Researcher: The target is an acyl carrier protein from Streptomycetaceae: MSQQTDLQSASLQESAVLVEVRAQTAKELGIDLDGVADDSVFKQLPGADSVRLLRIVAQIERVYEVEFEDEDIFDIQTPRQLAGLVLAQAGAEG

The starting nanobody, numbered sequentially along its chain, is: QVQLQESGGGLVQAGGSLRLSCAASGSKFIIREMGWYRQAPGKQREFVAISLGRRIIYAGSVKGRFTISRDNAKNTVYLQMNSLEPEDTAVYYCNVYLNGRDYWGQGTQVTVSA

A model of the two together, with the target as the first chain:
């Protein structure tokens, strides 16, 4: 019971981060959440530009109280990759 | 509700410098995102520089020549423009992003002569 619950909680935390990244992306770009998949390429989404992408990253930093290095952000192309940075940073800070 | 007042534009020779200022009023909160855009005749408004929290980004065409800074106590953003070129000629607009909305100033003309 306890080990299975812990694993489900870890999966939900990753899932929750992905949902939040997709939601912030959809909100910033003015598109439906269903238009933002876990592996969508940010730069190819409708309305994407460098300022809007910065705003998405900044909101995620604010929500999870993390600060990403500029070099790490430069390499991010997908919601899954951004969620990975959140999980890595939150674990290191935690 | 947020009002923006730009100043510092003018005519300058190529190689010269100008400093733009923009003060935001009407907000009781510190504004996290302030920046500058510009619009040349016959072109669309384009990004120049933005300050968002600790993060600053510049358009590639101005990086190394322009410097954005801000005074949070006054909700004021500055743009130091050095090594100006004729292609920098444009109306420069102050921008604030607050509560999901963009606010714009009326613009200040910068003209760089050869």
């Amino acid at each position: 019971m306890s080990q299975q619950t812990d694993l489900q909680s870890a999966s939900l935390q990753e899932s929750a981060v992905l949902v939040e990244v997709r939601a912030q992306t959809a909100k910033e770009l003015g598109i439906d959440l269903d238009g933002v998949a876990d592996d969508s390429v940010f730069k190819q989404l409708p309305g994407a530009d460098s300022v809007r992408l910065l705003r998405i990253v900044a909101q995620i930093e604010r929500v999870y109280e993390v600060e990403f290095e500029d070099e790490d952000i430069f390499d991010i192309q997908t919601p899954r990759q951004l969620a990975g940075l959140v999980l890595a940073q939150a674990g290191a800070e935690g | 509700q947020v009002q923006l007042q730009e100043s510092g534009g003018g005519l300058v020779q190529a190689g010269g410098s100008l400093r733009l200022s923009c003060a935001a009023s009407g907000s009781k909160f510190i504004i996290r995102e302030m920046g500058w855009y510009r619009q040349a005749p016959g072109k669309q408004r384009e990004f120049v520089a933005i300050s968002l929290g600790r993060r600053i980004i510049y358009a590639g065409s101005v990086k190394g020549r322009f410097t954005i800074s801000r005074d949070n106590a006054k909700n004021t953003v500055y743009l130091q423009m050095n090594s100006l070129e004729p292609e920098d000629t444009a109306v420069y607009y102050c921008n604030v992003y607050l509560n999901g909305r963009d606010y714009w100033g009326q613009g200040t003309q910068v003209t760089v002569s050869a």

Modeller: All structures and binding effects here come from computation, not from measurement.

Researcher: What does I56T, in the nanobody's CDR2, do?

Modeller: The calculation disfavors it. I56 has no steady contact with the target, yet with the smaller, polar threonine the complex cannot be modelled confidently. The contacts don't explain why.

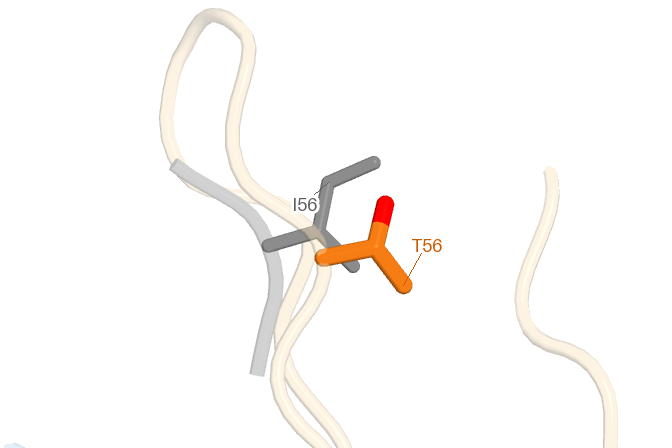
Close-up of I56T, with the old side chain gray and the new one orange; target residues, blue in these views, are too distant to appear. Only one of the repeated predictions is pictured each time, with dashes for its possible hydrogen bonds; the description keeps to bonds found in a majority of the models.

Researcher: And E33Q, in CDR1?

Modeller: That is expected to be a weaker binder. E33 lies against target R55 and forms a salt bridge with it. Glutamine has a similar shape but no charge, and the variant has no reliable pose, which suggests that the charge pairing matters.

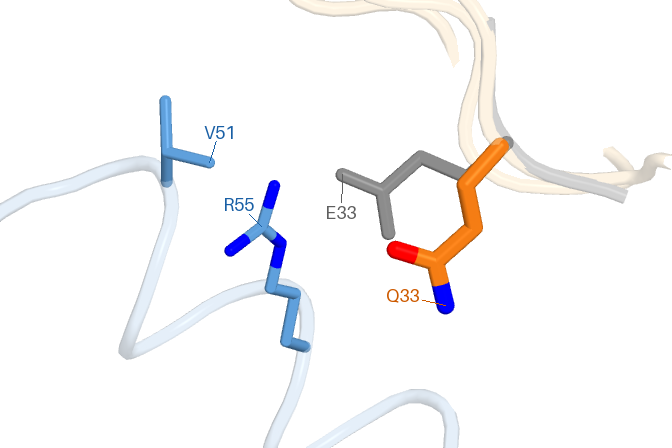
E33Q laid onto the earlier design's pose, with target V51 and R55.

Researcher: What about L52F and I57L in CDR2, with Y97G in CDR3?

Modeller: The combination is disfavored. In the template, still the starting design, L52 rests against target L54, R55 and A58, and I57 against target L54. Y97 contacts target R55 and hydrogen-bonds to target E28. The variant's placement is uncertain, and any of the substitutions could be responsible.

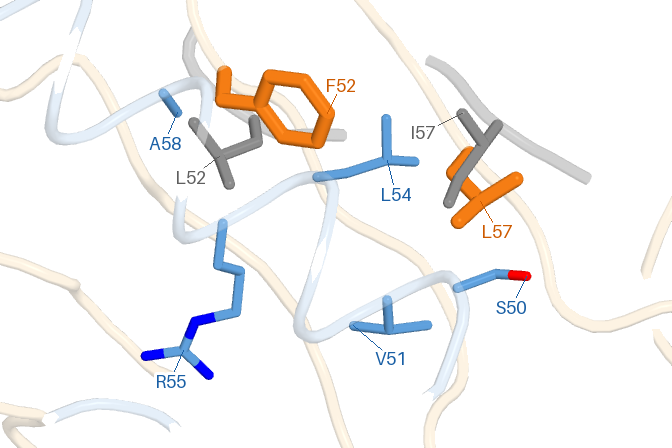
L52F and I57L, with target S50, V51, L54, R55 and A58.

Researcher: How does L52F fare alone?

Modeller: It is also expected to bind more weakly. Swapping leucine for phenylalanine is enough to make the pose unreliable. A rigid ring probably fits poorly against the helical surface around target L54, R55 and A58.

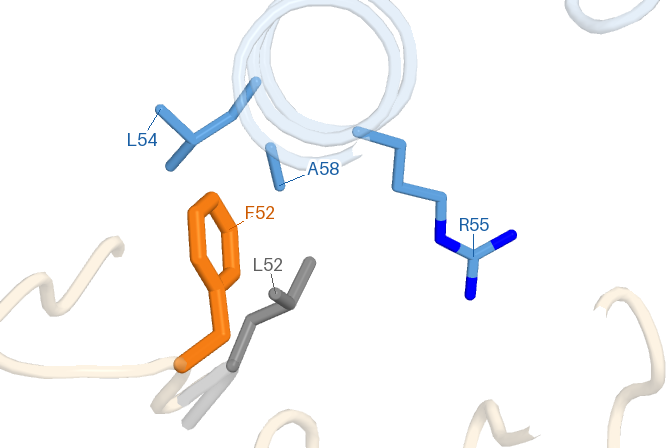
L52F, with target L54, R55 and A58.

Researcher: Take L52I, R54H and R55H, all in CDR2.

Modeller: The calculation favors this variant, and it becomes the template. I52 keeps the contacts with target L54 and R55 but not A58. Binder H54 still lies against target E67, trading arginine's salt bridge for a hydrogen bond to the target's F68 backbone. Binder R55 had reached that backbone and formed salt bridges with target E61 and D70. H55 hydrogen-bonds to both acids instead and nestles against target L54, E61 and I73. Binder I57 also gains contact with target S50. Compact polar rings may suit this acidic patch, but no single substitution can take the credit.

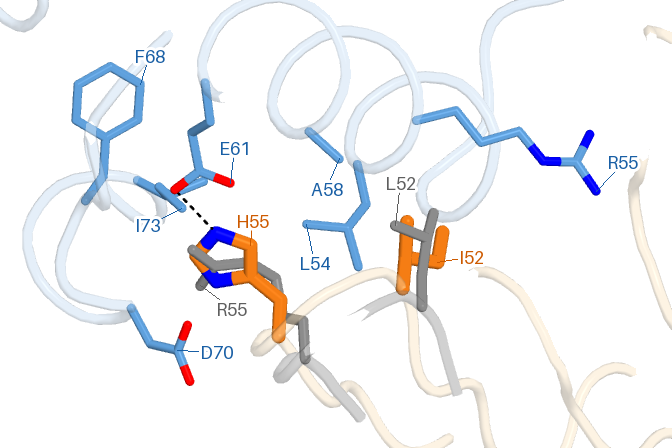
R55H and L52I, with target L54, R55, A58, E61, F68, D70 and I73.

Researcher: What happens with I52Y?

Modeller: A much weaker binder is expected. Isoleucine sits against target L54 and R55, whereas tyrosine leaves no trustworthy pose. As with phenylalanine, the ring is probably too bulky.

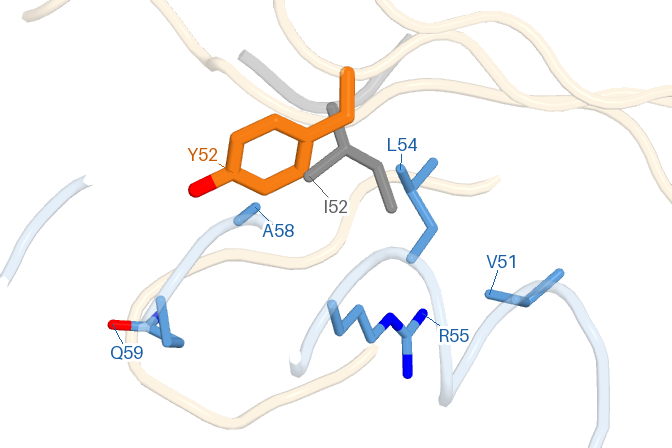
I52Y, with target V51, L54, R55, A58 and Q59.

Researcher: And G53D, next door in CDR2?

Modeller: It is favored and is carried forward. Glycine has no steady target contact, while aspartate brushes target A58 and R62. A negative charge near that arginine may help, particularly with the like charge of binder R32 close to it, although no salt bridge appears.

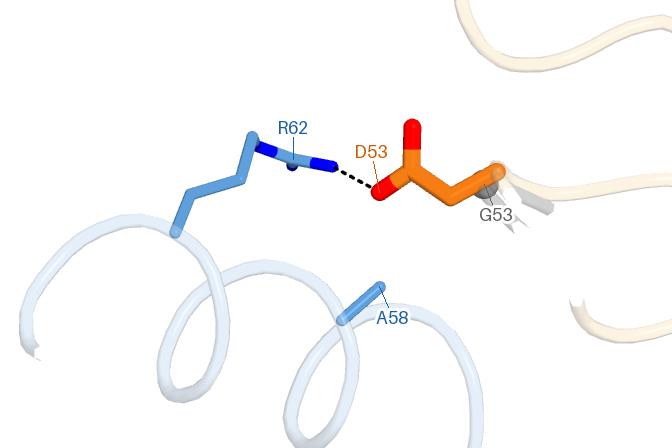
G53D, with target A58 and R62.

Researcher: What does D53A do at that position?

Modeller: The calculation disfavors it. Alanine loses the light contacts with target A58 and R62. Since aspartate outdoes both glycine and alanine, its charge or reach seems to be what counts.

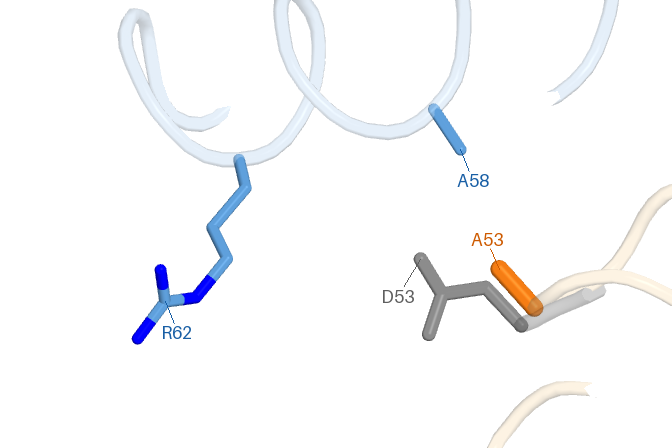
D53A, with target A58 and R62.

Researcher: How about E33Q, I52V and H54R together?

Modeller: Expect a weaker binder. Q33 offers target R55 a hydrogen bond in place of a salt bridge. V52 touches target L54 and A58 but loses target R55. Binder R54 keeps the F68 backbone bond and regains the E67 salt bridge, but lacks the hydrogen bond that H54 makes to target E61 in the template. A looser hold on target R55 is one plausible cause.

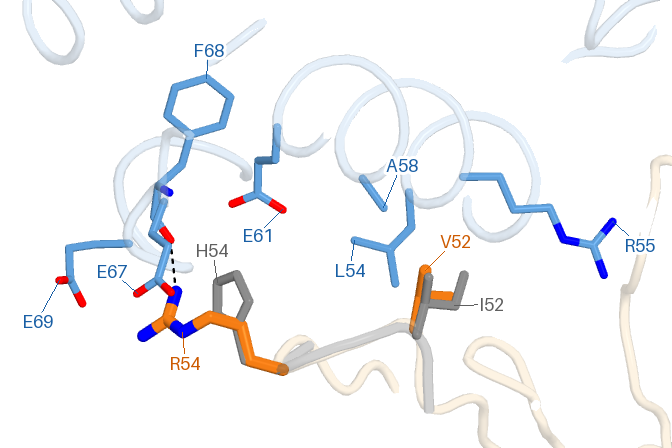
H54R and I52V, with target L54, R55, A58, E61, E67 and F68.

Researcher: What about I57L by itself?

Modeller: This variant is expected to be a stronger binder and becomes the template. I57 touches target S50, V51 and L54, while leucine keeps only S50 and V51. Its different branching may fit better there, but the contacts alone don't account for the gain.

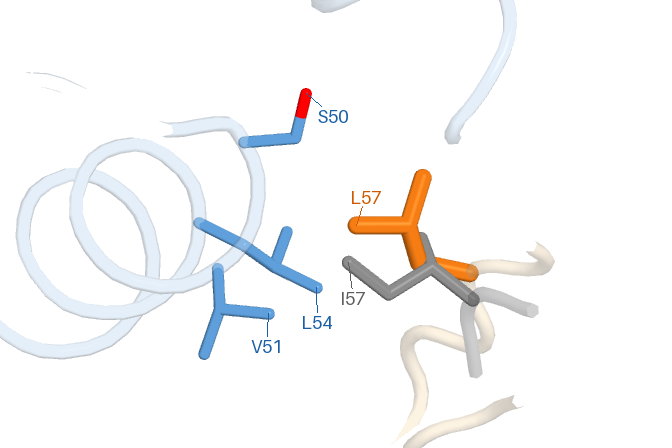
I57L, with target S50, V51 and L54.

Researcher: And I52F on this template?

Modeller: It is strongly disfavored. Phenylalanine keeps isoleucine's contacts with target L54 and R55 and adds A58, but binder I50 loses target V51. The ring may crowd the interface and pull neighboring surfaces apart.

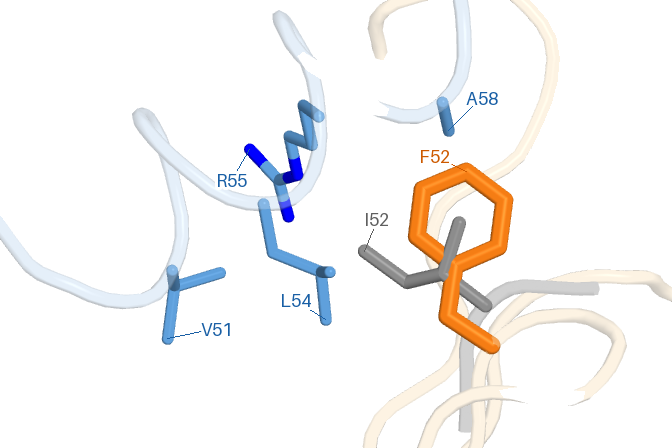
I52F, with target V51, L54, R55 and A58.

Researcher: Consider R32G in CDR1, with I50G and L57I in CDR2.

Modeller: Far weaker binding is expected. G32 loses arginine's contact with target R62, and binder D53 now forms a salt bridge there. G50 loses target V51, and I57 keeps target S50 but exchanges V51 for L54. Uncovering the hydrophobic V51 may outweigh the improved charge pairing, though the effects can't be separated.

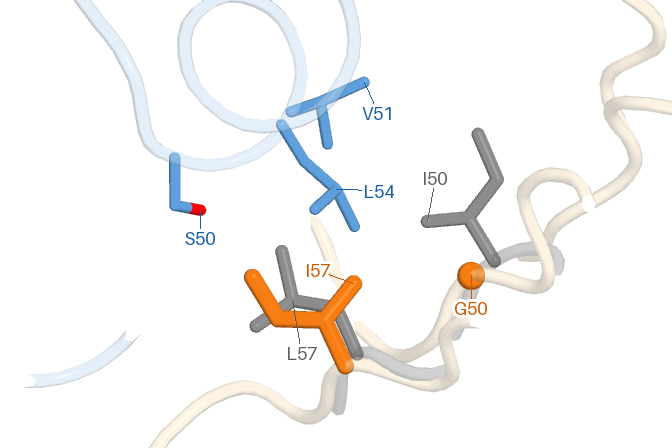
L57I and I50G, with target S50, V51 and L54.

Researcher: What does L57Y give?

Modeller: A variant the calculation disfavors. Tyrosine stays against target S50 and adds a hydrogen bond to it, but gives up V51. That polar bond apparently doesn't make up for leucine's hydrophobic fit.

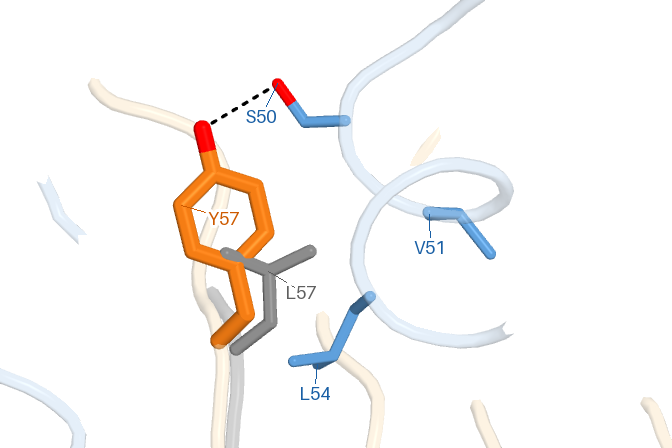
L57Y, with target S50, V51 and L54.

Researcher: How do H54K, H55R and I56H fare in CDR2?

Modeller: Together they are heavily disfavored. K54 loses histidine's contacts with target E61, E67 and F68. Binder R55 stays against target L54, replaces hydrogen bonds to E61 and D70 with salt bridges, and reaches the F68 backbone. H56 loses isoleucine's glancing contact with target D70. Elsewhere, binder D53 pairs with target R62, while binder L57 leaves target V51. The culprit isn't isolated, but extra salt bridges don't ensure a better prediction.

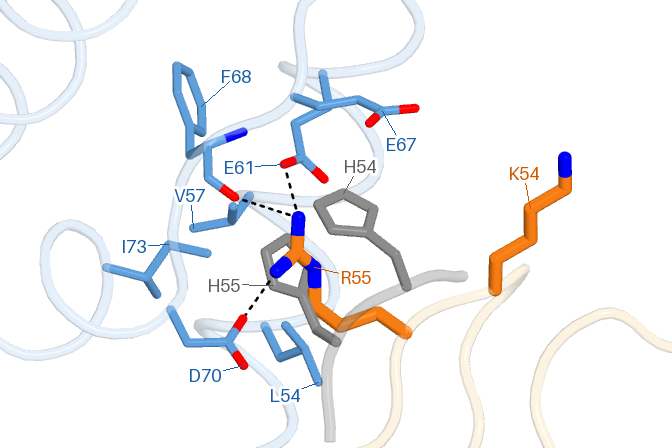
H55R and H54K, with target L54, E61, E67, F68, D70 and I73.

Researcher: And E33L with I56M and L57Q?

Modeller: That variant is expected to be a weaker binder. L33 touches target L54, R55 and A58 but cannot form the salt bridge. M56 no longer grazes target D70, and Q57 keeps target S50 without V51. The pose shifts: binder R32 forms salt bridges with target E61 and E67, binder H54 loses both those residues, and binder I52 leaves target R55. The lost charge pair and V51 contact may both contribute.

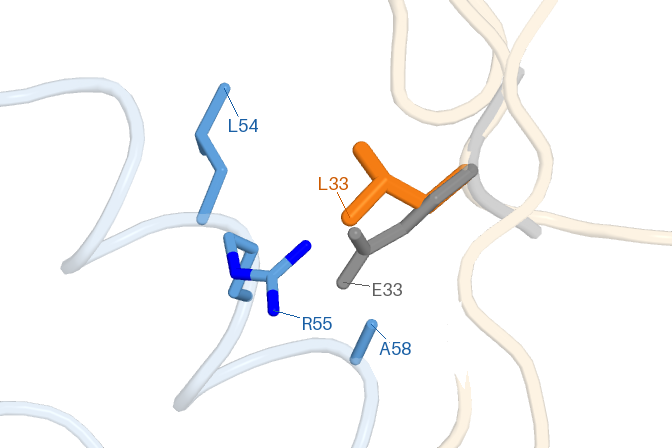
E33L, with the old binder laid onto the new pose, beside target L54, R55 and A58.

Researcher: What about Y97F, in CDR3?

Modeller: The calculation finds little difference, so the template keeps tyrosine. Either ring lies against target R55. The starting design's hydrogen bond to target E28 is already absent from the template, so the hydroxyl seems dispensable.

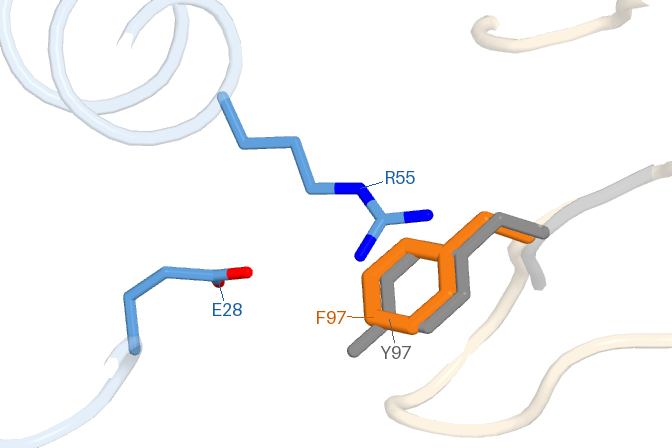
Y97F, with target E28 and R55.

Researcher: Which design comes out best overall?

Modeller: The one carrying L52I, G53D, R54H, R55H and I57L. It has a confidently modelled interface and is expected to be a much stronger binder than the starting nanobody: QVQLQESGGGLVQAGGSLRLSCAASGSKFIIREMGWYRQAPGKQREFVAISIDHHILYAGSVKGRFTISRDNAKNTVYLQMNSLEPEDTAVYYCNVYLNGRDYWGQGTQVTVSA

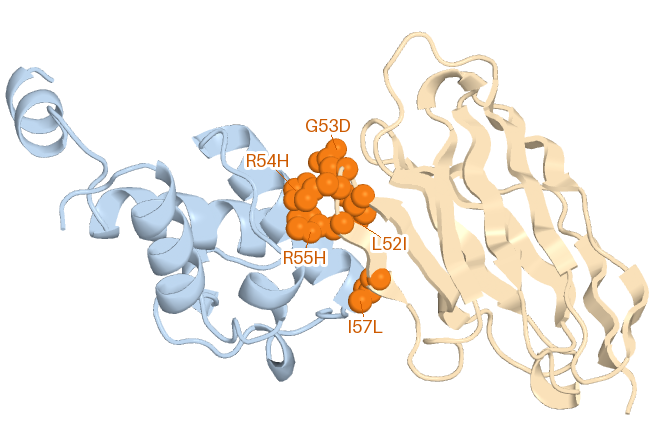
The whole final complex, with the target pale blue, the binder pale orange and side chains that differ from the start as orange spheres.

Researcher: What does this target want from a binder?

Modeller: The predictions favor surrounding target R55 with acids, binder E33 and D102, and a ring at binder position 97, either tyrosine or phenylalanine. They favor hydrophobic cover for target V51 and L54, supplied by binder F47, I50, I52 and L57. Near target R62, they prefer aspartate at binder position 53. Along target E61, E67, F68 and D70, the best design uses hydrogen-bonding histidines at binder positions 54 and 55, though their benefit is seen only alongside L52I.

The predictions argue against aromatic rings at binder position 52, glutamine at 33, threonine at 56 and tyrosine at 57. Every variant that gives up a contact with target V51 is disfavored, even when it gains a salt bridge or hydrogen bond.